# Antibody mutations at a helix-and-loop site on an HTH cro/C1-type protein

A surface that mixes exposed leucines, charged side chains and free backbone carbonyls poses an awkward chemical problem. A binder has to cover the nonpolar parts without stranding the polar groups beside them. The site examined here, on an HTH cro/C1-type domain-containing protein from Actinomycetes, was of this kind, and the binder was an antibody Fv. All structures and outcomes were computed rather than measured, with each mutation judged by how well the modelled interface held together.

Target sequence: MVLRGRPLDHRGVPKIALTAQWAAAEVGRRARARRELLDLSQEDASYLAGVSTTWWSAFERGMRTRAELPQLLGAAHALGMDSGELLKGLLPDTVREPAQVHQTRPRPRR

Starting antibody: VH: QVQLQQSGAELVKPGASVKLSCTPSGFTISKRVIQWVKQRPEQGLEWIGRILVFLGLTKYDPKFQGKATITADTSSNTAYLQLSSLTSEDTAVYYCASGGDYGYDVNLMAYWGQGTTVTVSS VL: DIEMTQSPSSLGVSVGEKVTMSCKSSQNLYNSVLGINRLAWYQQKPGQSPKLLIYWASTRASGVPDRFTGTGSGTDFTLTISSVKAEDLAVYYCQQHMGGTATFGAGTKLELK

In silico complex, binder last:
């Protein structure tokens, strides 16, 4: 189903692709600022993270919306950050649109 | 309260080595930049070098290459400065310093140890 | 290497006077990605460890009184004390932290006349 404006599921929740784009941009911004603070080159950071420099450059630009767990852990390592700090505040409910204010909160699973 | 506790004063002979320690309370060093600064009697501050503890990466002022060795042990939450081949020029107070947690203040010297006096006498 | 030049080397003042001291860097300290000048000021009172006063050229550290103001950009920086108090008698050091290194200036000693 295609609604004008935004791709939503049946409950009005934004699809994960839009959330991933916003989160990747924020993570990339954090990574660039931290790398510059530590005076590391992109080459140094990519080497320490176990990724290519091309990958790292795209990561900083928010283009890595489907980064794998080892890549994110490697990036956090290279930046001297806990991986939780790199992702802080990027839970789905913090990136959802105003419509998600009317959605039920996640419930404990049984 | 954040404090950097440094080891006690050292009286050593020329040609010896000494290893100074710096142990924070109130935070862990594992994600910090720890820096060392020298101050000879009645003189200014000289930056020795620093360690990015999380990577084990060191950088030194060229004047201290071969003189100073900076290490850290995350299991004891302690950073170290080793000085080798001591001479009278090494007689000074040695400070350790650290920045804050994350963000833009990690490379600043926001917290300072009390200093360790090293006296090199013949 | 980045050289840091402070002037004057010492400065005699009376309580309540406005004081200005200079710090010049041999290289531009502005980092455009971070949007900051990587320049800090430290105060060292007799017999004490240094204390951070100002970072990023103009931001006061926590607990630093409003009478301390850092200004400047690029290569030229100034620390101003708007109304000196007796407890401000100290040596003041500027410090660059570019490129993973640090360099201190030689210091400006603030003394009572």

Residues are numbered sequentially along each chain, without a standard antibody scheme. In the starting model, CDR-H3 and CDR-L1 lay against the target helix bearing Ala33, Glu36 and Leu37. CDR-L3 met target Asp39 in the following loop, and CDR-H2 covered target Leu38, Leu48 and the stretch from His77 to Gly80. Each step was compared with the current lead, initially the starting antibody.

## CDR-H3 and the light-chain loops

Step 1 put asparagine in place of heavy-chain Tyr102 and isoleucine in place of light-chain Leu34. Predicted binding was essentially unchanged, and neither mutation was kept. The tyrosine had rested against target Met81, whereas the asparagine found no lasting partner. The isoleucine still covered target Ala33 and Leu37 but no longer reached Glu36. The lost contacts thus appeared dispensable.

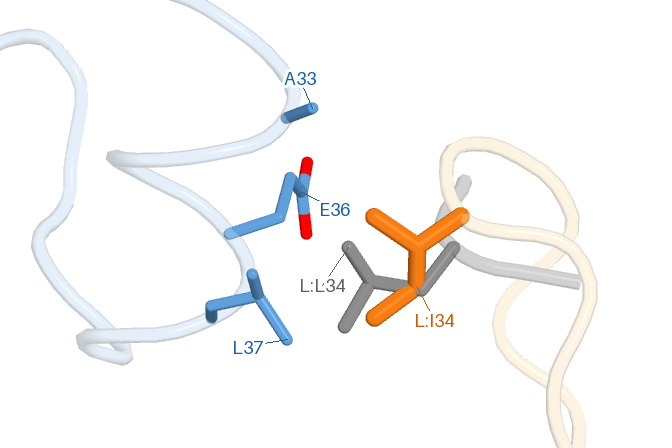
Isoleucine in place of light-chain Leu34 near target Ala33, Glu36 and Leu37, with the old side chain gray, the new one orange and target residues blue. The close-ups each come from a single predicted structure, whose polar contacts are dashed; the discussion ignores those that don't recur across predictions.

Step 2, aspartate in place of heavy-chain Tyr104, had a neutral predicted effect and was not retained. The ring had lain on target Ala33, while the aspartate only grazed Leu37. Tolerance of so different a side chain suggested that this position was peripheral.

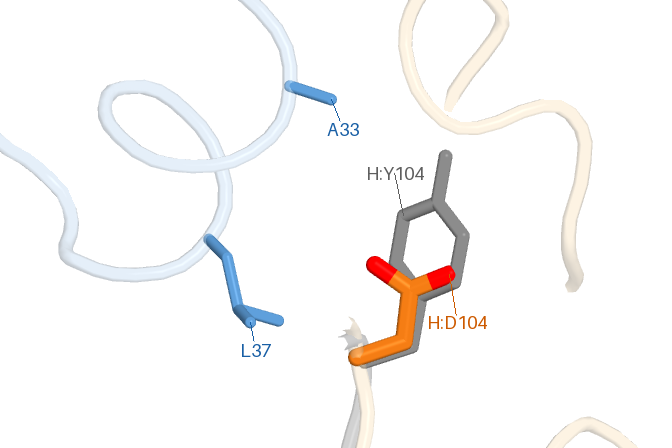
Aspartate in place of heavy-chain Tyr104, with target Ala33 and Leu37.

With tryptophan in place of heavy-chain Tyr102, step 3 also left predicted binding about level, and the lead stood. The larger ring lost the contact with target Met81 and formed no persistent replacement. Elsewhere, heavy-chain Arg50 gained a hydrogen bond to the backbone of target Leu38 and a salt bridge with Asp39, without net benefit.

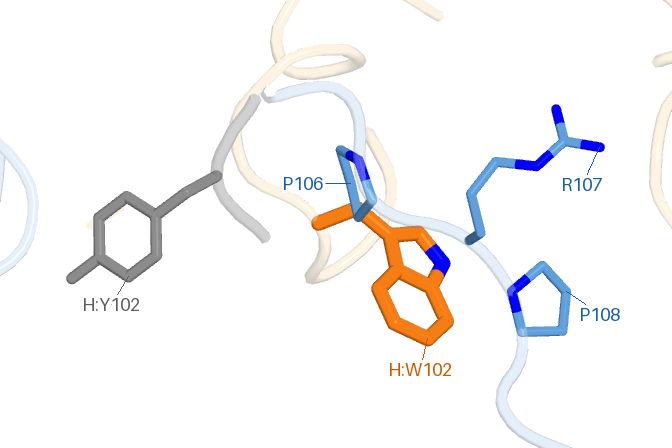
Tryptophan in place of heavy-chain Tyr102, with the old binder laid onto the new pose and target Pro106, Arg107 and Pro108 drawn.

Step 4 placed glycine in place of light-chain His97. Predicted binding was stronger, and the variant became the current lead. The histidine had only brushed target Asp39, and the glycine made no steady contact. The gains lay in the heavy chain, where Leu52, Tyr104 and Asp105 settled against target Leu40, Arg34 and Leu37, respectively, although heavy-chain Asn107 lost its hydrogen bond to the Leu37 backbone. Removing the imidazole may have given the neighbouring loops room to reseat.

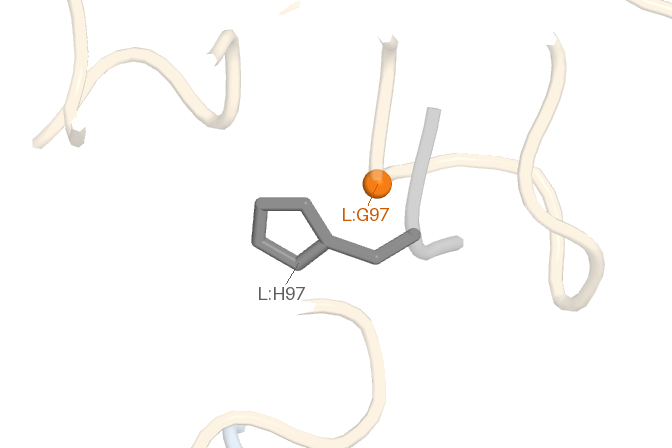
Glycine in place of light-chain His97, with no target residue near enough to draw.

The predicted effect of step 5, glutamate in place of light-chain Leu34, was strongly negative, and the mutation was dropped. The leucine had covered target Ala33, Glu36 and Leu37, but the variant could not be placed reliably on the target. A carboxylate here would probably be partly buried on nonpolar surface and repelled by Glu36. That reading also fitted the earlier tolerance of isoleucine.

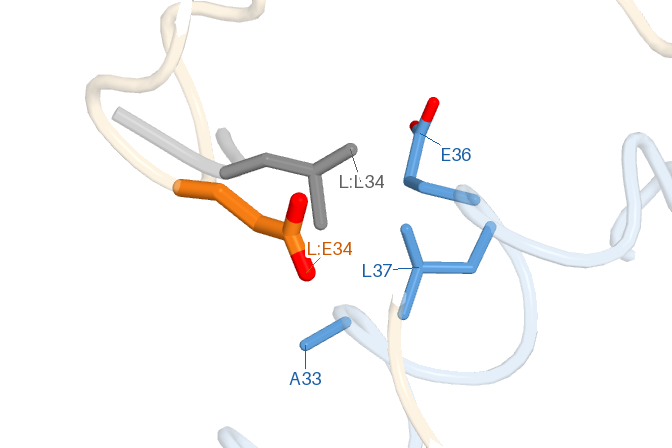
Glutamate in place of light-chain Leu34, laid onto the earlier design's pose beside target Ala33, Glu36 and Leu37.

## CDR-H2 and the surrounding loops

Step 6 combined asparagine in place of heavy-chain Leu55 with aspartate in place of heavy-chain Leu57. The variant was expected to be a much stronger binder, and both mutations were carried forward. Leu55 had made nonpolar contacts with target Leu40, Leu48 and Ala78. The asparagine lay against Leu48 and His77 and hydrogen-bonded to the Ala78 backbone. The aspartate sat against target Leu48, which Leu57 had scarcely reached. Heavy-chain Lys59 also gained a hydrogen bond to the backbone of target Asp39 and a salt bridge with Asp44.

Carbonyls at the end of a helix often lack partners within their own chain, so an amide donor plausibly suited target Ala78. The contributions of the two mutations could not be separated, however.

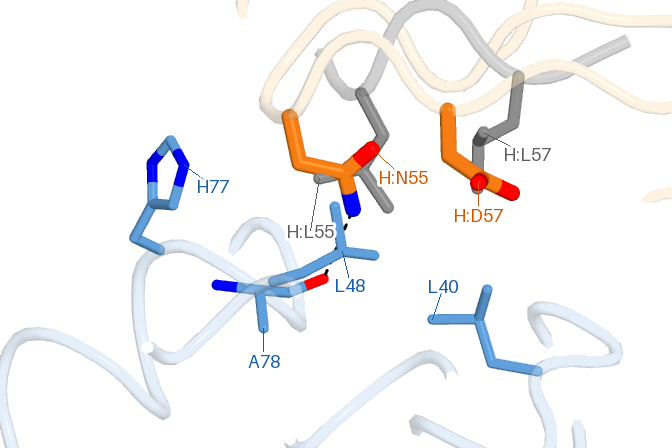
Asparagine and aspartate in place of heavy-chain Leu55 and Leu57, with target Leu40, Leu48, His77 and Ala78.

Step 7 introduced methionine in place of heavy-chain Leu52, phenylalanine in place of heavy-chain Asn55, glutamate in place of heavy-chain Tyr104 and lysine in place of light-chain Arg38. Predicted binding was far weaker, and the set was rejected. No dependable model of the complex emerged, so only the former contacts could be read. Leu52 had covered target Leu40, and Tyr104 had lain on target Arg34 and Leu38. Phenylalanine could not reproduce the asparagine's hydrogen bond, and lysine might not span the target Glu36 and Leu37 backbone as the arginine had. No single cause was isolated.

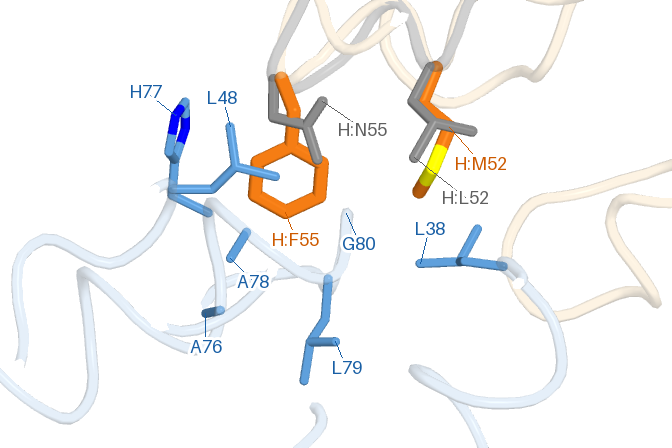
Phenylalanine and methionine in place of heavy-chain Asn55 and Leu52, laid onto the earlier design's pose near target Leu38, Leu48 and Ala76 through Gly80.

In step 8, threonine in place of heavy-chain Asn55 and glutamine in place of light-chain Gly100 gave weaker predicted binding, so the lead was unchanged. The threonine touched target Leu48, His77 and Ala78 but lacked the hydrogen bond to Ala78. The glutamine was only marginally in contact with target Asp39, to which the glycine backbone had been hydrogen-bonded. Heavy-chain Lys59 also lost its bond to the Asp39 backbone. Because packing at position 55 survived, the missing hydrogen bonds were the likelier explanation.

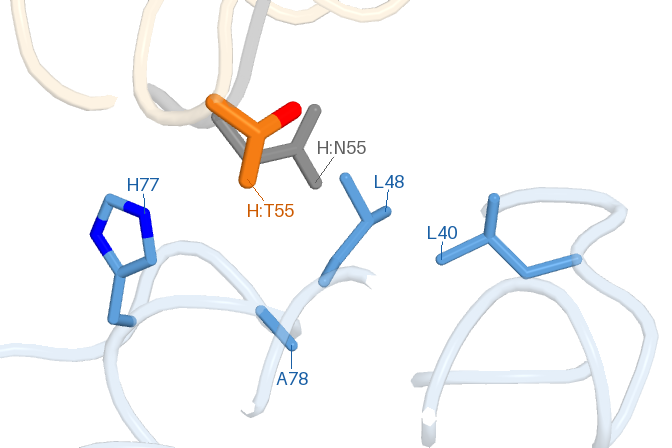
Threonine in place of heavy-chain Asn55, with target Leu40, Leu48, His77 and Ala78.

Step 9 put tyrosine, glutamine and proline in place of heavy-chain Arg50, Phe54 and Asn55, respectively, and aspartate in place of light-chain Gly100. This variant was expected to be a much weaker binder and was discarded. Its position on the target was uncertain. Arg50 had been marginal, but Phe54 had covered target Leu38, Ala78, Leu79 and Gly80, a largely nonpolar patch ill suited to glutamine. Proline removed the donor at position 55, and the aspartate may have repelled target Asp39. Any of these could have contributed.

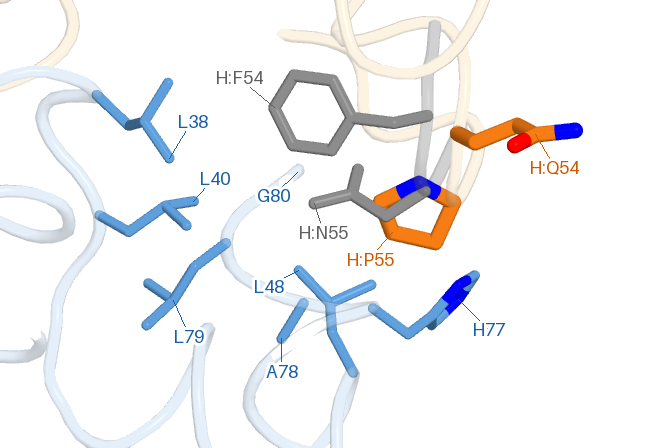
Proline and glutamine in place of heavy-chain Asn55 and Phe54, laid onto the earlier design's pose near target Leu38, Leu40, Leu48 and His77 through Gly80.

Step 10 used isoleucine in place of heavy-chain Leu52, leucine in place of heavy-chain Phe54, and alanine in place of both light-chain Gly99 and Gly100. The predicted effect was sharply negative, and none was kept. Although the mutations were chemically mild, no trustworthy binding mode resulted. The reshaped heavy-chain side chains may have fitted target Leu40 and the Leu38–Leu79 patch less closely, or the added methyl groups may have distorted CDR-L3 beside target Asp39.

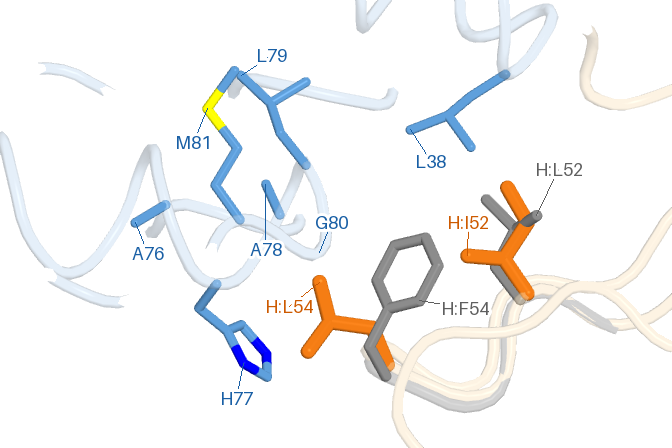
Leucine and isoleucine in place of heavy-chain Phe54 and Leu52, laid onto the earlier design's pose near target Leu38 and Ala76 through Met81.

Step 11 paired lysine and histidine in place of heavy-chain Asn55 and Asp105 with glycine and leucine in place of light-chain Leu34 and Thr101. Predicted binding was again much weaker, and the lead remained. The complex was too uncertain for new contacts to be assigned. The mutations removed the amide bonded to target Ala78 and altered Asp105 and Leu34, which had both lain on target Leu37; Thr101 had merely skirted target Asp39. Glycine would leave the helix face uncovered, though its share of the loss was unknown.

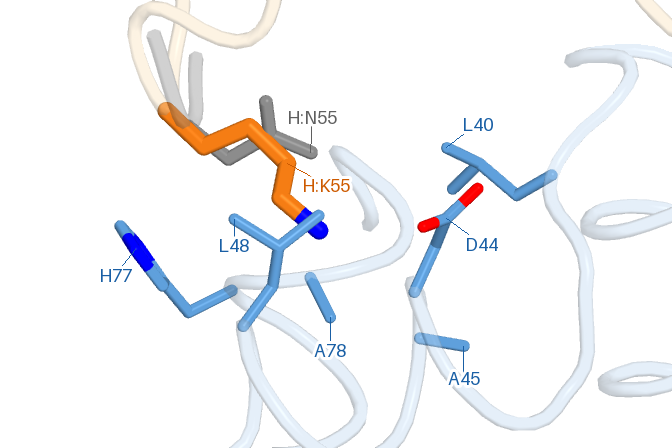
Lysine in place of heavy-chain Asn55, laid onto the earlier design's pose near target Leu40, Asp44, Ala45, Leu48, His77 and Ala78.

## The helix face and the Asp39 loop

Histidine in place of light-chain Val33, in step 12, made no appreciable difference to predicted binding and was not adopted. Like the valine, it lay against target Arg32 and Glu36, and it added a hydrogen bond to Arg32. Heavy-chain Tyr104 meanwhile lost contact with target Leu38. That loss may have offset the new bond, or the bond may have been too exposed to water to add much.

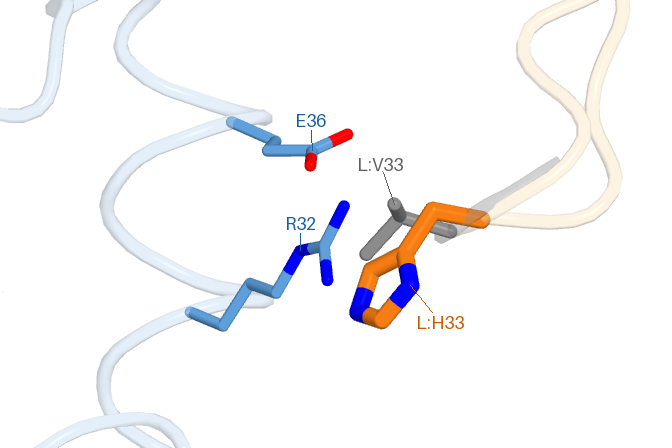
Histidine in place of light-chain Val33, with target Arg32 and Glu36.

Step 13 put asparagine, phenylalanine and isoleucine in place of heavy-chain Lys31, Asp105 and Val106, and isoleucine in place of light-chain Leu34. The variant was expected to bind far more weakly and was set aside. It yielded no reliable complex. Lys31 had hydrogen-bonded to the backbone of target Met81, while the other three residues had clustered around target Leu37. A phenyl ring might have crowded that cluster, but the contacts did not identify a cause. Isoleucine at light-chain position 34 had been tolerated in step 1.

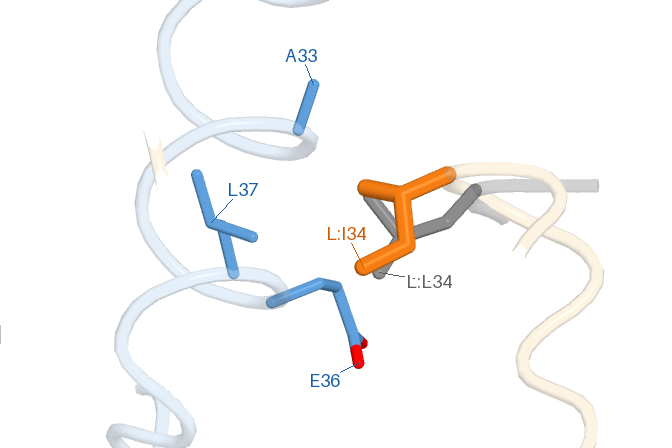
Isoleucine in place of light-chain Leu34, with target Ala33, Glu36 and Leu37.

Step 14, lysine in place of light-chain Ala102, had a positive predicted effect and supplied the new lead. The alanine had made no lasting contact, and the lysine just reached target Asp39. Heavy-chain Asn107 gained hydrogen bonds to Asp39 and the target Leu37 backbone, and heavy-chain Val106 came to rest on target Arg34. Heavy-chain Tyr104 and Asp105 gave up their packing contacts. A positive charge near the Asp39 carboxylate was a plausible benefit, although the rearrangement of CDR-H3 may have mattered as much.

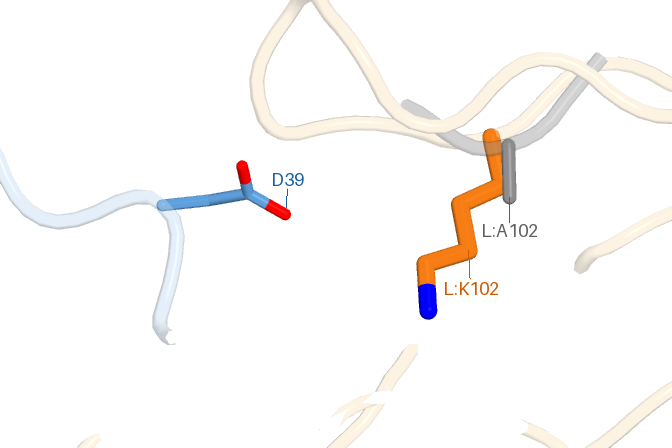
Lysine in place of light-chain Ala102, with target Asp39.

Step 15 altered only the heavy chain, with isoleucine in place of Val33, threonine in place of Tyr102, leucine in place of Tyr104 and isoleucine in place of Val106. Predicted binding was stronger, and all four were carried forward. Ile106 kept the valine's contacts with target Arg34 and Leu38 and extended to Leu37, which light-chain Arg38 ceased to lie against. The Thr102 backbone hydrogen-bonded to target Arg34, which the tyrosine had only skimmed. Ile33 and Leu104 stayed marginal, near target Leu38 and Leu37. Fuller coverage of the helix and the new hydrogen bond offered a reasonable explanation, but no mutation was tested alone.

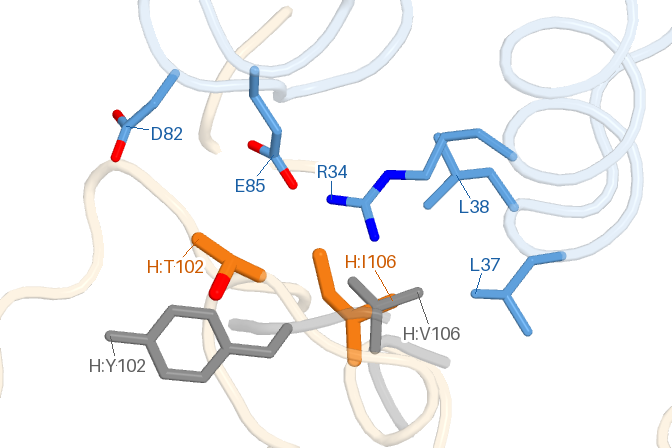
Isoleucine and threonine in place of heavy-chain Val106 and Tyr102, with target Arg34, Leu37, Leu38, Asp82 and Glu85.

Step 16 placed proline, isoleucine and phenylalanine in place of heavy-chain Leu52, Thr102 and Leu104, and histidine in place of light-chain Arg38. The predicted effect was heavily negative, and the lead was retained. The histidine lost the arginine's salt bridge with target Asp39 and its hydrogen bonds to the Glu36 and Leu37 backbone. The proline lost target Leu40, while heavy-chain Asp57 moved against Leu40 and close to the like charge of target Asp44. Ile102 kept the backbone bond to target Arg34 and reached Glu85, Phe104 covered target Leu37, and heavy-chain Arg50 bonded to the target Leu38 backbone. These gains apparently could not offset the lost anchors and the added repulsion.

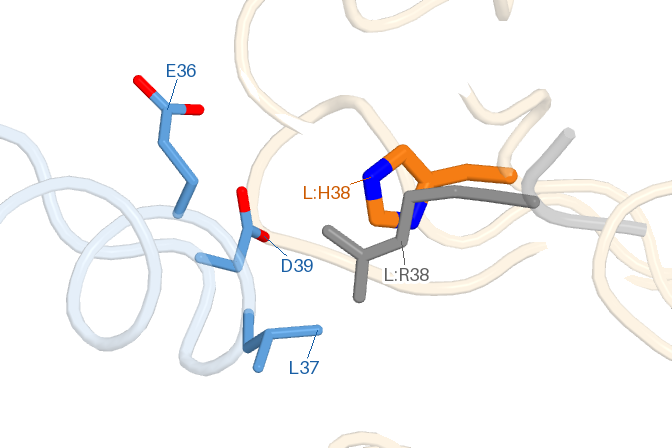
Histidine in place of light-chain Arg38, with target Glu36, Leu37 and Asp39.

Lysine in place of light-chain Gly100, in step 17, left predicted binding much as it was and was not kept. The glycine had by then been only in glancing contact with target Asp39, and the lysine made no steady contact. Proximity to an acid was evidently not enough for an added positive charge to help.

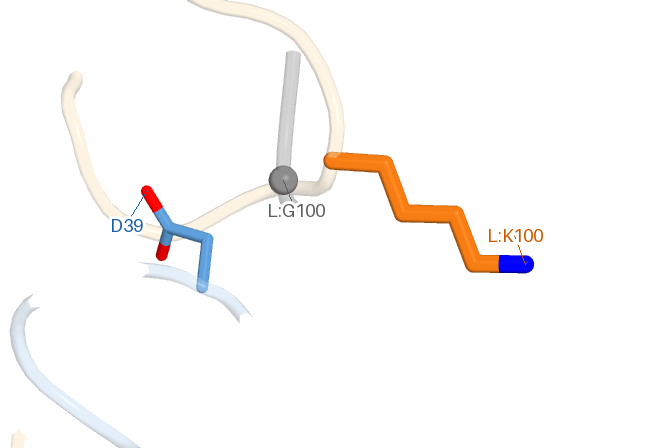
Lysine in place of light-chain Gly100, with target Asp39.

## The assembled interface

The best design overall was the lead from step 15, which had a confidently modelled interface and was expected to be a much stronger binder than the starting antibody. It carried heavy-chain Ile33, Asn55, Asp57, Thr102, Leu104 and Ile106, together with light-chain Gly97 and Lys102.

Final antibody: VH: QVQLQQSGAELVKPGASVKLSCTPSGFTISKRIIQWVKQRPEQGLEWIGRILVFNGDTKYDPKFQGKATITADTSSNTAYLQLSSLTSEDTAVYYCASGGDTGLDINLMAYWGQGTTVTVSS VL: DIEMTQSPSSLGVSVGEKVTMSCKSSQNLYNSVLGINRLAWYQQKPGQSPKLLIYWASTRASGVPDRFTGTGSGTDFTLTISSVKAEDLAVYYCQQGMGGTKTFGAGTKLELK

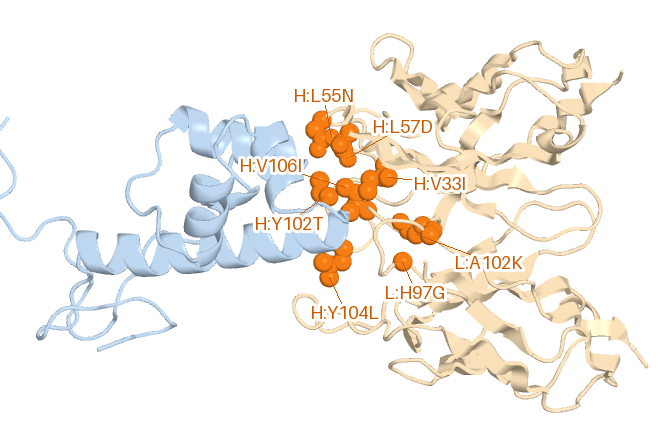
The whole final complex, with the target pale blue, the binder pale orange and side chains that differ from the start as orange spheres.

On the target helix, the predictions favored aliphatic side chains: light-chain Leu34 over Ala33 and Leu37, and heavy-chain Ile106 over Arg34, Leu37 and Leu38. Next to these, the best model placed heavy-chain Phe54 on target Leu38, Leu79 and Gly80, and heavy-chain Leu52 on target Leu40. Every variant that altered either had much weaker predicted binding, though always alongside other mutations.

Around this nonpolar core, the predictions favored hydrogen-bond donors and well-placed positive charge. Heavy-chain Asn55, introduced together with Asp57, bonded to the target Ala78 backbone. Light-chain Arg38 and heavy-chain Asn107 each engaged both the helix backbone and target Asp39, which also formed a salt bridge with light-chain Lys102 and a backbone hydrogen bond with heavy-chain Lys59. Glycine was preferred to histidine at light-chain position 97, while aromatic rings were unnecessary at heavy-chain positions 102 and 104.

The clearest thing to avoid was an acid at light-chain position 34, beside target Glu36. Less directly, the predictions argued against replacing light-chain Arg38 or heavy-chain Asn55, and against trading their hydrogen bonds for extra nonpolar contact.